# Fitting a nanobody to the helical face of YjcQ

The site on the YjcQ protein from Fusobacteriales poses a problem of mixed chemistry. Its helices carry aromatic and aliphatic side chains among lysines and an arginine, and a neighboring loop presents a tryptophan. A binder must cover nonpolar surface without stranding those charges away from water or a partner.

Target sequence: MSLDTTIFRILKAIDVAYEENNFNFDETLNLKKLGISERRLILMLEQLKEKNYITGISTITSISGHIHIGINNPRLTLEGMDFLENNTTMKKAYKMLKEAKEWVPGM

Starting nanobody: EVQLVESGGGLVQPGRSLTLSCAASGFPFAFFFMGWYRQAPGKQRELVAAIFDRVQEYADSVKGRFTISRDNAKNSIYLQMNSLRPEDTALYYCAARDIDTGQSYWGQGTQVTVSS

Modelled complex:
């Protein structure tokens, strides 16, 4: 799975959960549905937060090495929304949608 | 295992309304392109409506009469069909498409018959 697809799934999951007001970390950012490890998820959340694409999620490593997740109304920033809109996977999906009328289904 | 199960088809009179439902399982629903297609006897399968995210597309023949909607919490899409016409008679299929791979999945279909 490409980095672009992984970023798409993370940002989209956060945005959907915000709209539905039902964010739950393990369900919303489900490792199996995202197709990534916990370690990679944490890295990507840290970088997305550093770039100001998401807000309301914190990752803190304790002195024992355990990772703690702080939740305060997780959501995309305007920068994150713009990044998602210009994401390659999002563009591919919108192209598929616009072309859906012309697509003849396989048998 | 991916499953798409359509329901809500039936026999209705012209001008009446009908709502189709499609319950999905076995894939990450929120990340998939979803749609309704139909096939009348002797014709090719054609798009009726498709939805991704908050954006919908409709076949010209149904625009203004049919509405597709999506409920991520229930892993379901719906097709509200208003002002039904005899030419809407077809087997209606729910479809899902993986944006990454392009792989398509289809339900078995539900029959809609519009006749006096």
């Amino acid at each position: 799975m490409s980095l672009d697809t992984t970023i798409f799934r993370i940002l989209k999951a956060i945005d959907v959960a915000y709209e539905e007001n039902n964010f739950n970390f393990d369900e919303t950012l489900n490792l199996k549905k995202l197709g990534i490890s916990e370690r990679r998820l944490i890295l990507m959340l840290e970088q997305l937060k550093e770039k100001n694409y998401i807000t309301g999620i914190s990752t803190i490593t304790s002195i024992s090495g355990h990772i703690h997740i702080g939740i305060n109304n997780p959501r995309l920033t305007l920068e994150g929304m713009d990044f998602l809109e210009n994401n390659t996977t999002m563009k591919k999906a919108y192209k598929m949608l616009k072309e859906a009328k012309e697509w003849v289904p396989g048998m | 295992e991916v499953q798409l199960v359509e329901s809500g088809g039936g026999l209705v009179q012209p001008g009446r309304s009908l709502t189709l439902s499609c319950a999905a399982s076995g894939f990450p629903f929120a990340f998939f392109f979803m749609g309704w297609y139909r096939q009348a006897p002797g014709k090719q399968r054609e798009l009726v409506a498709a939805i991704f995210d908050r954006v919908q597309e409709y076949a010209d023949s149904v625009k203004g009469r049919f509405t597709i909607s999506r409920d991520n919490a229930k892993n379901s899409i719906y097709l509200q069909m208003n002002s039904l016409r005899p030419e809407d008679t077809a087997l209606y299929y729910c479809a899902a498409r993986d944006i990454d791979t392009g792989q398509s999945y289809w339900g078995q279909g539900t029959q809609v018959t519009v006749s006096s």

Structures and outcomes here are computed, not measured, with each edit's effect inferred from a predicted interface. Numbering is sequential along each chain and follows no antibody scheme. Each trial edits the best nanobody so far, called the reference, and is compared with it.

## Trial 1: Ile99Val

Ile99, in the binder's CDR3, lies against target Lys92, Ala93 and Met96 and makes a backbone hydrogen bond to Lys92. Shortening it is predicted to be harmless but brings no gain, so the reference stands. Valine keeps these contacts and adds target Thr89, suggesting that the extra carbon is dispensable.

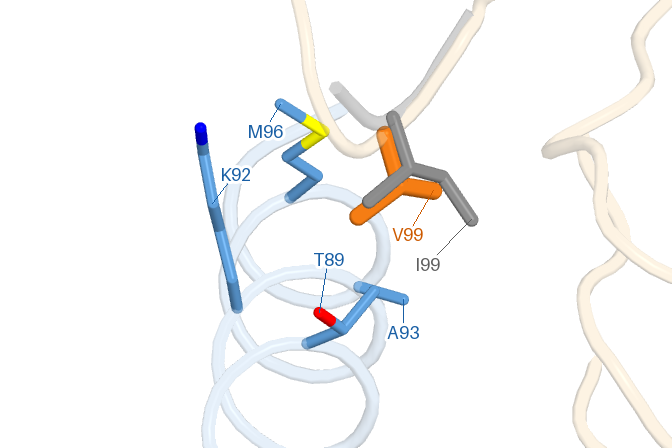
Ile99Val, with the old side chain gray, the new one orange, and target Thr89, Lys92, Ala93 and Met96 blue. Here and below, any dashes link polar atoms that lie close in one sampled model; the text follows the consensus of the predictions, so the two can differ.

## Trial 2: Arg54Trp and Ile99Asp

Arg54 in CDR2 pairs with target Asp15 near the like-charged Lys12, while Ile99 covers target Ala93 and Met96. The double edit is computed to be unfavorable and is dropped. The variant cannot be placed reliably. Burying a carboxylate or losing the salt bridge could each be responsible.

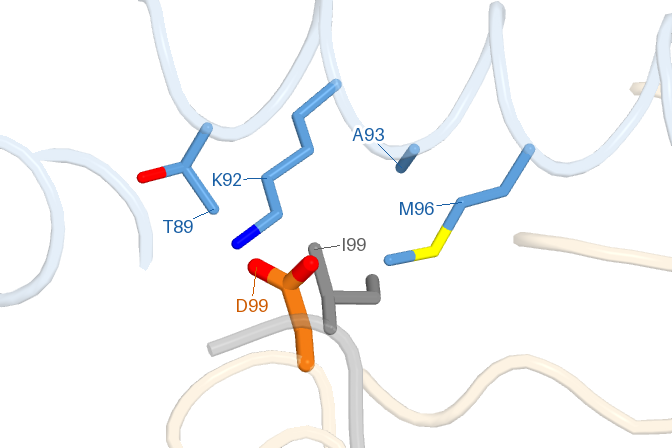
Ile99Asp, overlaid on the reference pose, beside target Lys92, Ala93 and Met96.

## Trial 3: Phe31Asp

Phe31 in CDR1 nestles among target Phe8, Arg9, Lys12, Ala13 and Leu34. With aspartate, the nanobody is predicted to bind more weakly, so phenylalanine stays. The new contacts are uncertain, but this patch probably needs nonpolar bulk despite its positive charges.

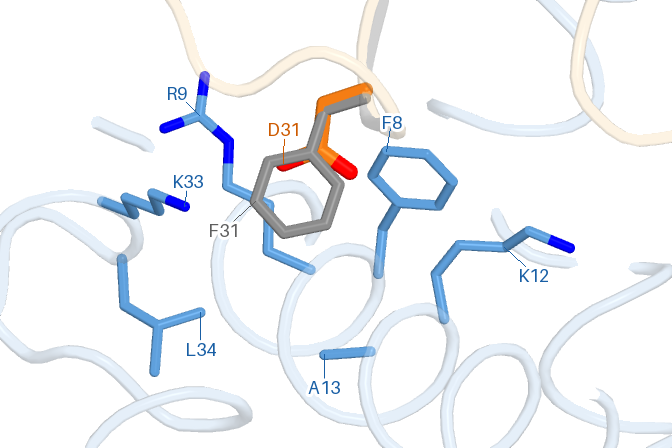
Phe31Asp, overlaid on the reference pose, among target Phe8, Arg9, Lys12 and Leu34.

## Trial 4: Phe31Arg and Arg97Lys

Phe31 occupies that same patch, and Arg97 in CDR3 leans on target Trp103. The predicted effect is negative, and neither edit is kept. No dependable pose emerges. Arginine at position 31 may be repelled by target Arg9 and Lys12, although the two edits cannot be separated.

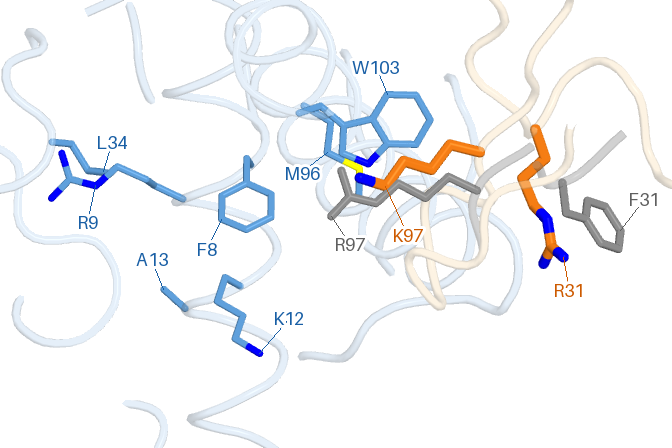
Phe31Arg and Arg97Lys with target Phe8, Arg9, Lys12 and Trp103.

## Trial 5: Glu57Val and Asp100Ser

Glu57 in CDR2 touches target Leu97 and Lys98. Asp100 in CDR3 hydrogen-bonds to target Thr5 and Lys92 and forms a salt bridge with Arg9. Predicted binding is about the same, leaving the reference unchanged. Valine still meets target Leu97, and serine touches Thr5 and hydrogen-bonds to Arg9, though binder Ile99 loses some packing. This salt bridge appears nonessential.

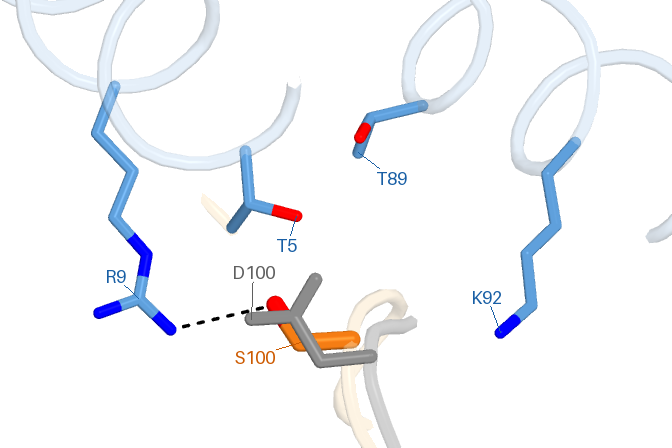
Asp100Ser near target Thr5, Arg9 and Lys92.

## Trial 6: Phe33Leu

Phe33 in CDR1 rests on target Met96, Leu97 and Ala100. Leucine is predicted to stabilize the complex and enters the reference. It retains the first two contacts and gives up the third. A smaller, more flexible hydrophobic group may settle more easily against this helix.

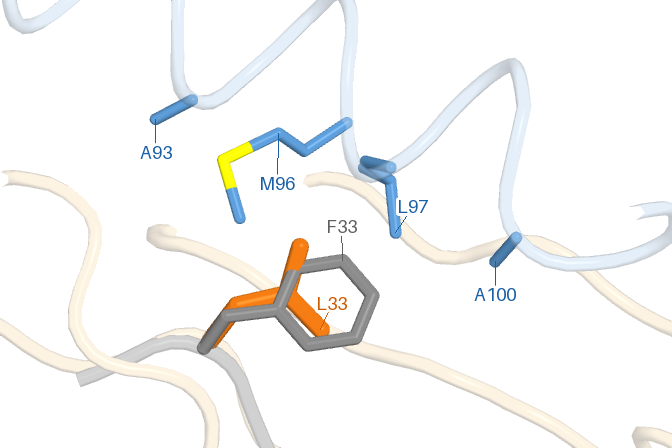
Phe33Leu against target Met96, Leu97 and Ala100.

## Trial 7: Ile99Val

In the updated reference, Ile99 contacts target Thr89, Lys92, Ala93 and Met96. The edit is again computed to be neutral and is not adopted. Valine loses only Thr89, which suggests that this contact matters little.

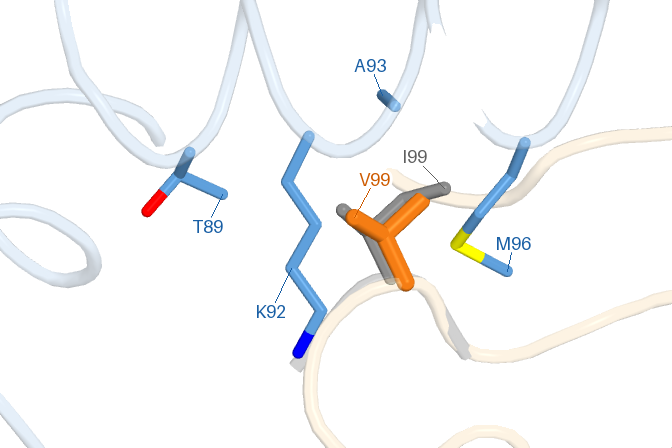
Ile99Val beside target Thr89, Lys92, Ala93 and Met96.

## Trial 8: Phe52Leu

Phe52 in CDR2 spans target Phe8 on one helix and Met90, Ala93 and Tyr94 on another. The edit is predicted to be very harmful and is discarded. Leucine reaches only Ala93 and Tyr94, and several contacts shift elsewhere. The full ring seems necessary to bridge the helices.

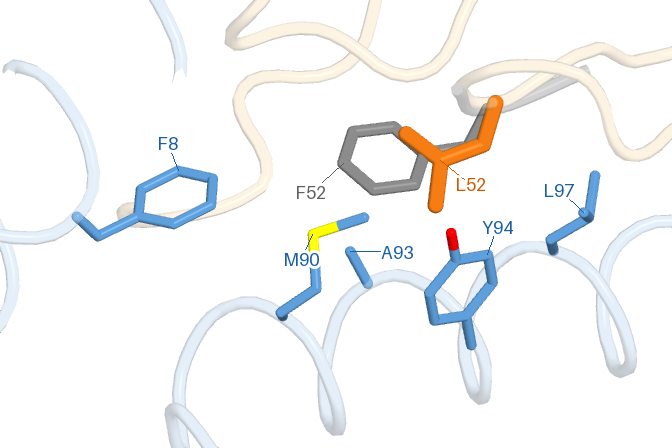
Phe52Leu among target Phe8, Met90, Ala93 and Tyr94.

## Trial 9: Val55Ala

Val55 in CDR2 touches target Tyr94 and Leu97. The alanine variant is predicted to bind more tightly and becomes the reference. Alanine meets only Tyr94, while binder Phe31 loses target Lys12 and binder Asp100 loses its salt bridge. These contacts do not explain the gain.

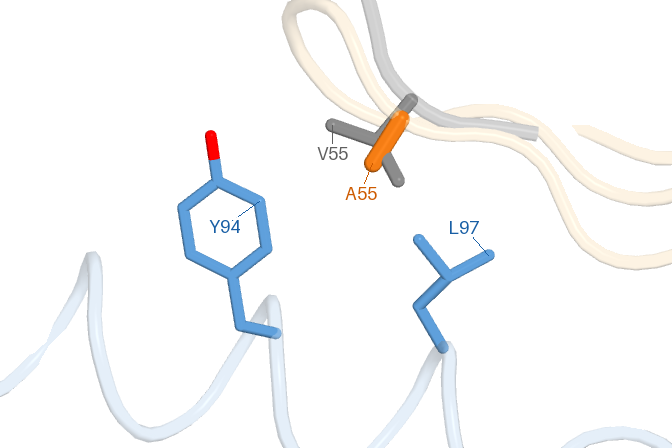
Val55Ala next to target Tyr94 and Leu97.

## Trial 10: Phe31Gln and Arg97Ile

Phe31 now contacts target Arg9, Ala13, Lys33 and Leu34, and Arg97 lies along target Met96 and Trp103. Together the edits are computed to be strongly unfavorable, and both are dropped. The binding arrangement is uncertain. Loss of the ring is a plausible cause, as in trial 3, but isoleucine may contribute.

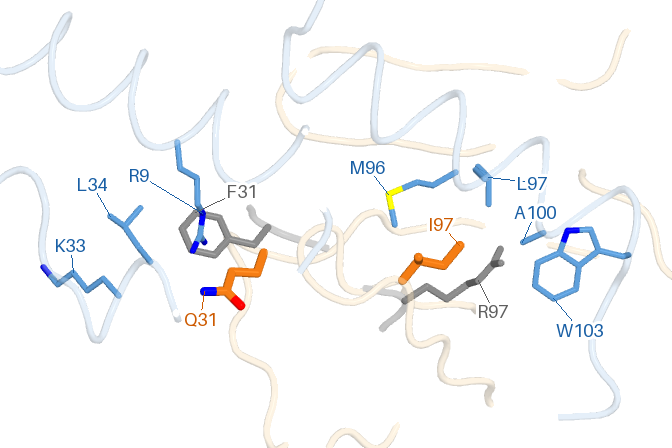
Phe31Gln and Arg97Ile with target Arg9, Leu34, Met96 and Trp103.

## Trial 11: Arg97Trp

Here Arg97, against target Met96 and Trp103, changes alone. Tryptophan is predicted to destabilize the complex, so arginine remains. The indole keeps both contacts and adds target Pro105, but the binder's framework residues Tyr37 and Arg45 lose Trp103 and Pro105, respectively. Its bulk may push the target loop out of register.

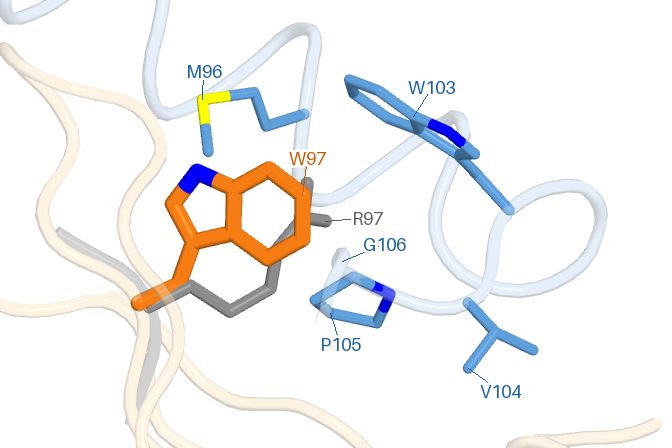
Arg97Trp beside target Met96, Trp103 and Pro105.

## Trial 12: Asp53Gly

Asp53 in CDR2 forms a salt bridge with target Lys12 and a hydrogen bond with Tyr94. The predicted effect is strongly negative, and the reference holds. Glycine makes no consistent contact, so the likely cost is a lost polar link between two target helices.

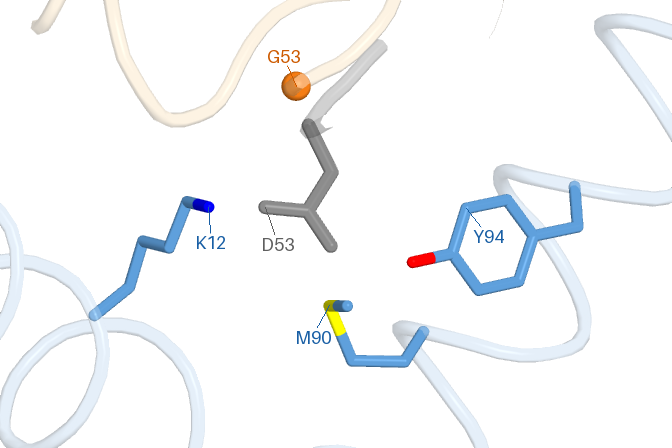
Asp53Gly near target Lys12, Met90 and Tyr94.

## Trial 13: Pro28Ser and Ile99Val

Pro28 in CDR1 sits against target Lys33, and Ile99 against target Thr89, Lys92, Ala93 and Met96. The pair is predicted to be helpful, and both edits are carried forward. Serine only grazes Lys33, while valine contacts target Phe8 and Ala93. The contacts offer no clear explanation. Valine alone is neutral in earlier references, so a more flexible CDR1 is a possible cause, but serine is never tested alone.

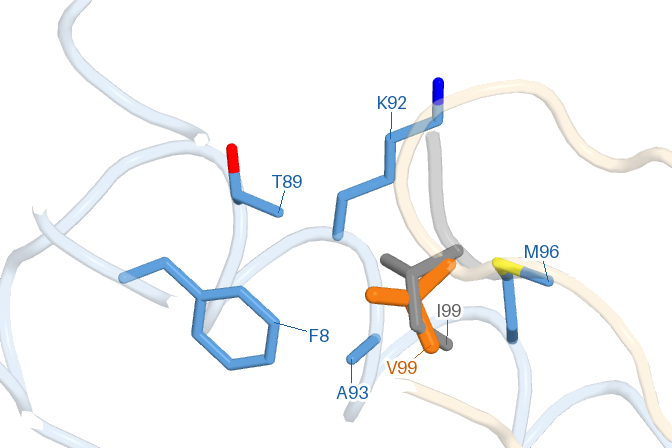
Ile99Val with target Phe8, Lys92, Ala93 and Met96.

## Trial 14: Asp98Asn

In this reference, Asp98 of CDR3 forms a salt bridge with target Arg9. The amide variant is predicted to bind more weakly and is set aside. Asparagine merely brushes target Arg9 and Met96. Because the two side chains are similar in size, the lost charge is the probable cause.

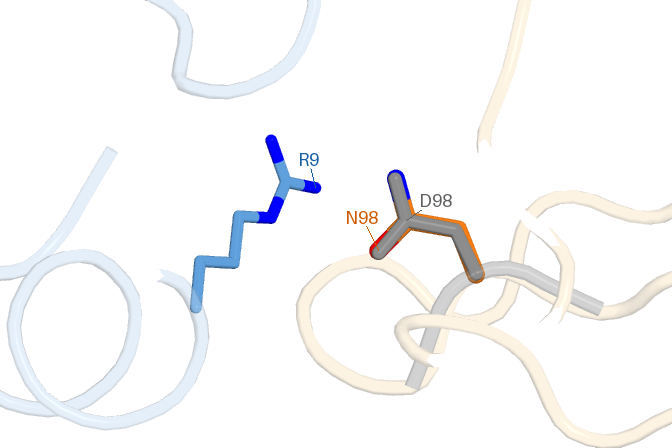
Asp98Asn beside target Arg9.

## Trial 15: Asp53Gly

Asp53 now touches target Met90 as well as bonding to Lys12 and Tyr94. Glycine is once more computed to be highly unfavorable, and aspartate stays. Only a faint contact with Lys12 survives, while binder Phe31 loses some packing and binder Asp98 its salt bridge. The aspartate may help seat the neighboring loops.

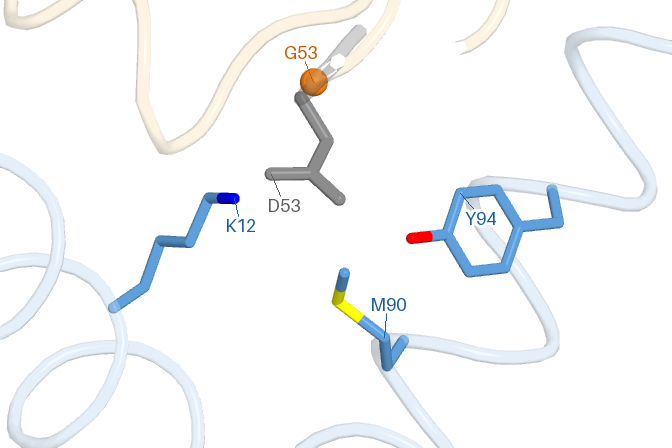
Asp53Gly among target Lys12, Met90 and Tyr94.

## Trial 16: Ser28Glu and Phe31Asp

Ser28 skims target Lys33, and Phe31 contacts target Phe8, Arg9, Ala13, Lys33 and Leu34. The variant is predicted to bind far more weakly and is not kept. Its pose is unresolved. As in trial 3, negative charge seems a poor substitute for the ring, though the glutamate's share is unknown.

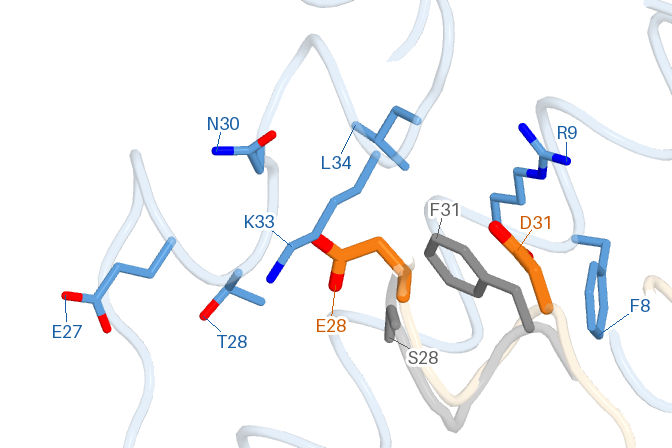
Ser28Glu and Phe31Asp, overlaid on the reference pose, near target Phe8, Arg9, Lys33 and Leu34.

## Trial 17: Phe27Gln and Ala30Phe

In CDR1, Phe27 scarcely reaches target Lys33, and Ala30 makes only glancing contact with target Phe8, Lys12 and Val16. The predicted effect is positive, and both edits join the reference. Glutamine lies against Lys33 and hydrogen-bonds to its backbone, while the new ring covers target Lys12, Ala13 and Val16. Either edit, or both, may account for the gain.

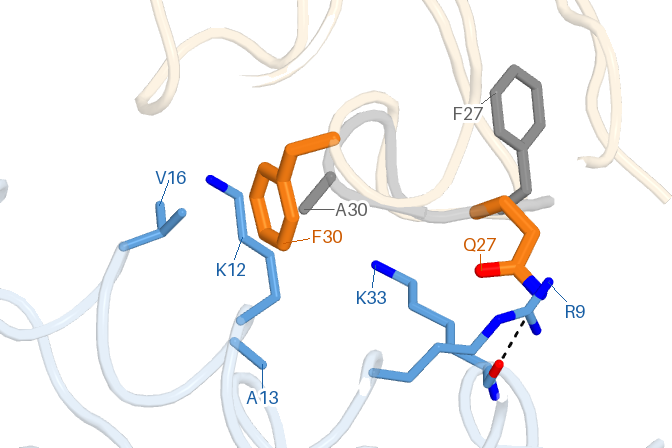
Phe27Gln and Ala30Phe with target Lys12, Ala13, Val16 and Lys33.

## The combined edits

The best design carries Phe27Gln, Pro28Ser, Ala30Phe, Phe33Leu, Val55Ala and Ile99Val. It is predicted to bind far more tightly than the start, and its interface is modelled with confidence.

Final nanobody: EVQLVESGGGLVQPGRSLTLSCAASGQSFFFFLMGWYRQAPGKQRELVAAIFDRAQEYADSVKGRFTISRDNAKNSIYLQMNSLRPEDTALYYCAARDVDTGQSYWGQGTQVTVSS

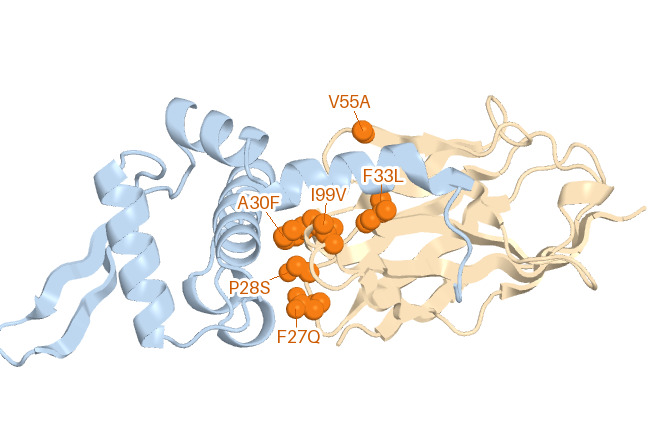
The final complex, with the target pale blue, the binder pale orange and side chains that differ from the start as orange spheres.

## What this target wants

The predictions favor aromatic rings at binder positions 31 and 52, packed against the target's helices, and carboxylates at 53 and 98, paired with target Lys12 and Arg9. Arginine suits binder position 97 better than tryptophan, beside the framework residues that hold the target's Trp103 loop.

They also favor modest nonpolar side chains along the helix bearing target Ala93: leucine at binder position 33, alanine at 55, and valine or isoleucine at 99. In CDR1, Gln27, Ser28 and Phe30 are favored, although each is supported only as part of a pair.

The changes to avoid, on these predictions, are trading binder Phe31 for a charged or polar residue, shrinking Phe52, removing the charge of Asp53 or Asp98, and probably placing an acid at position 99.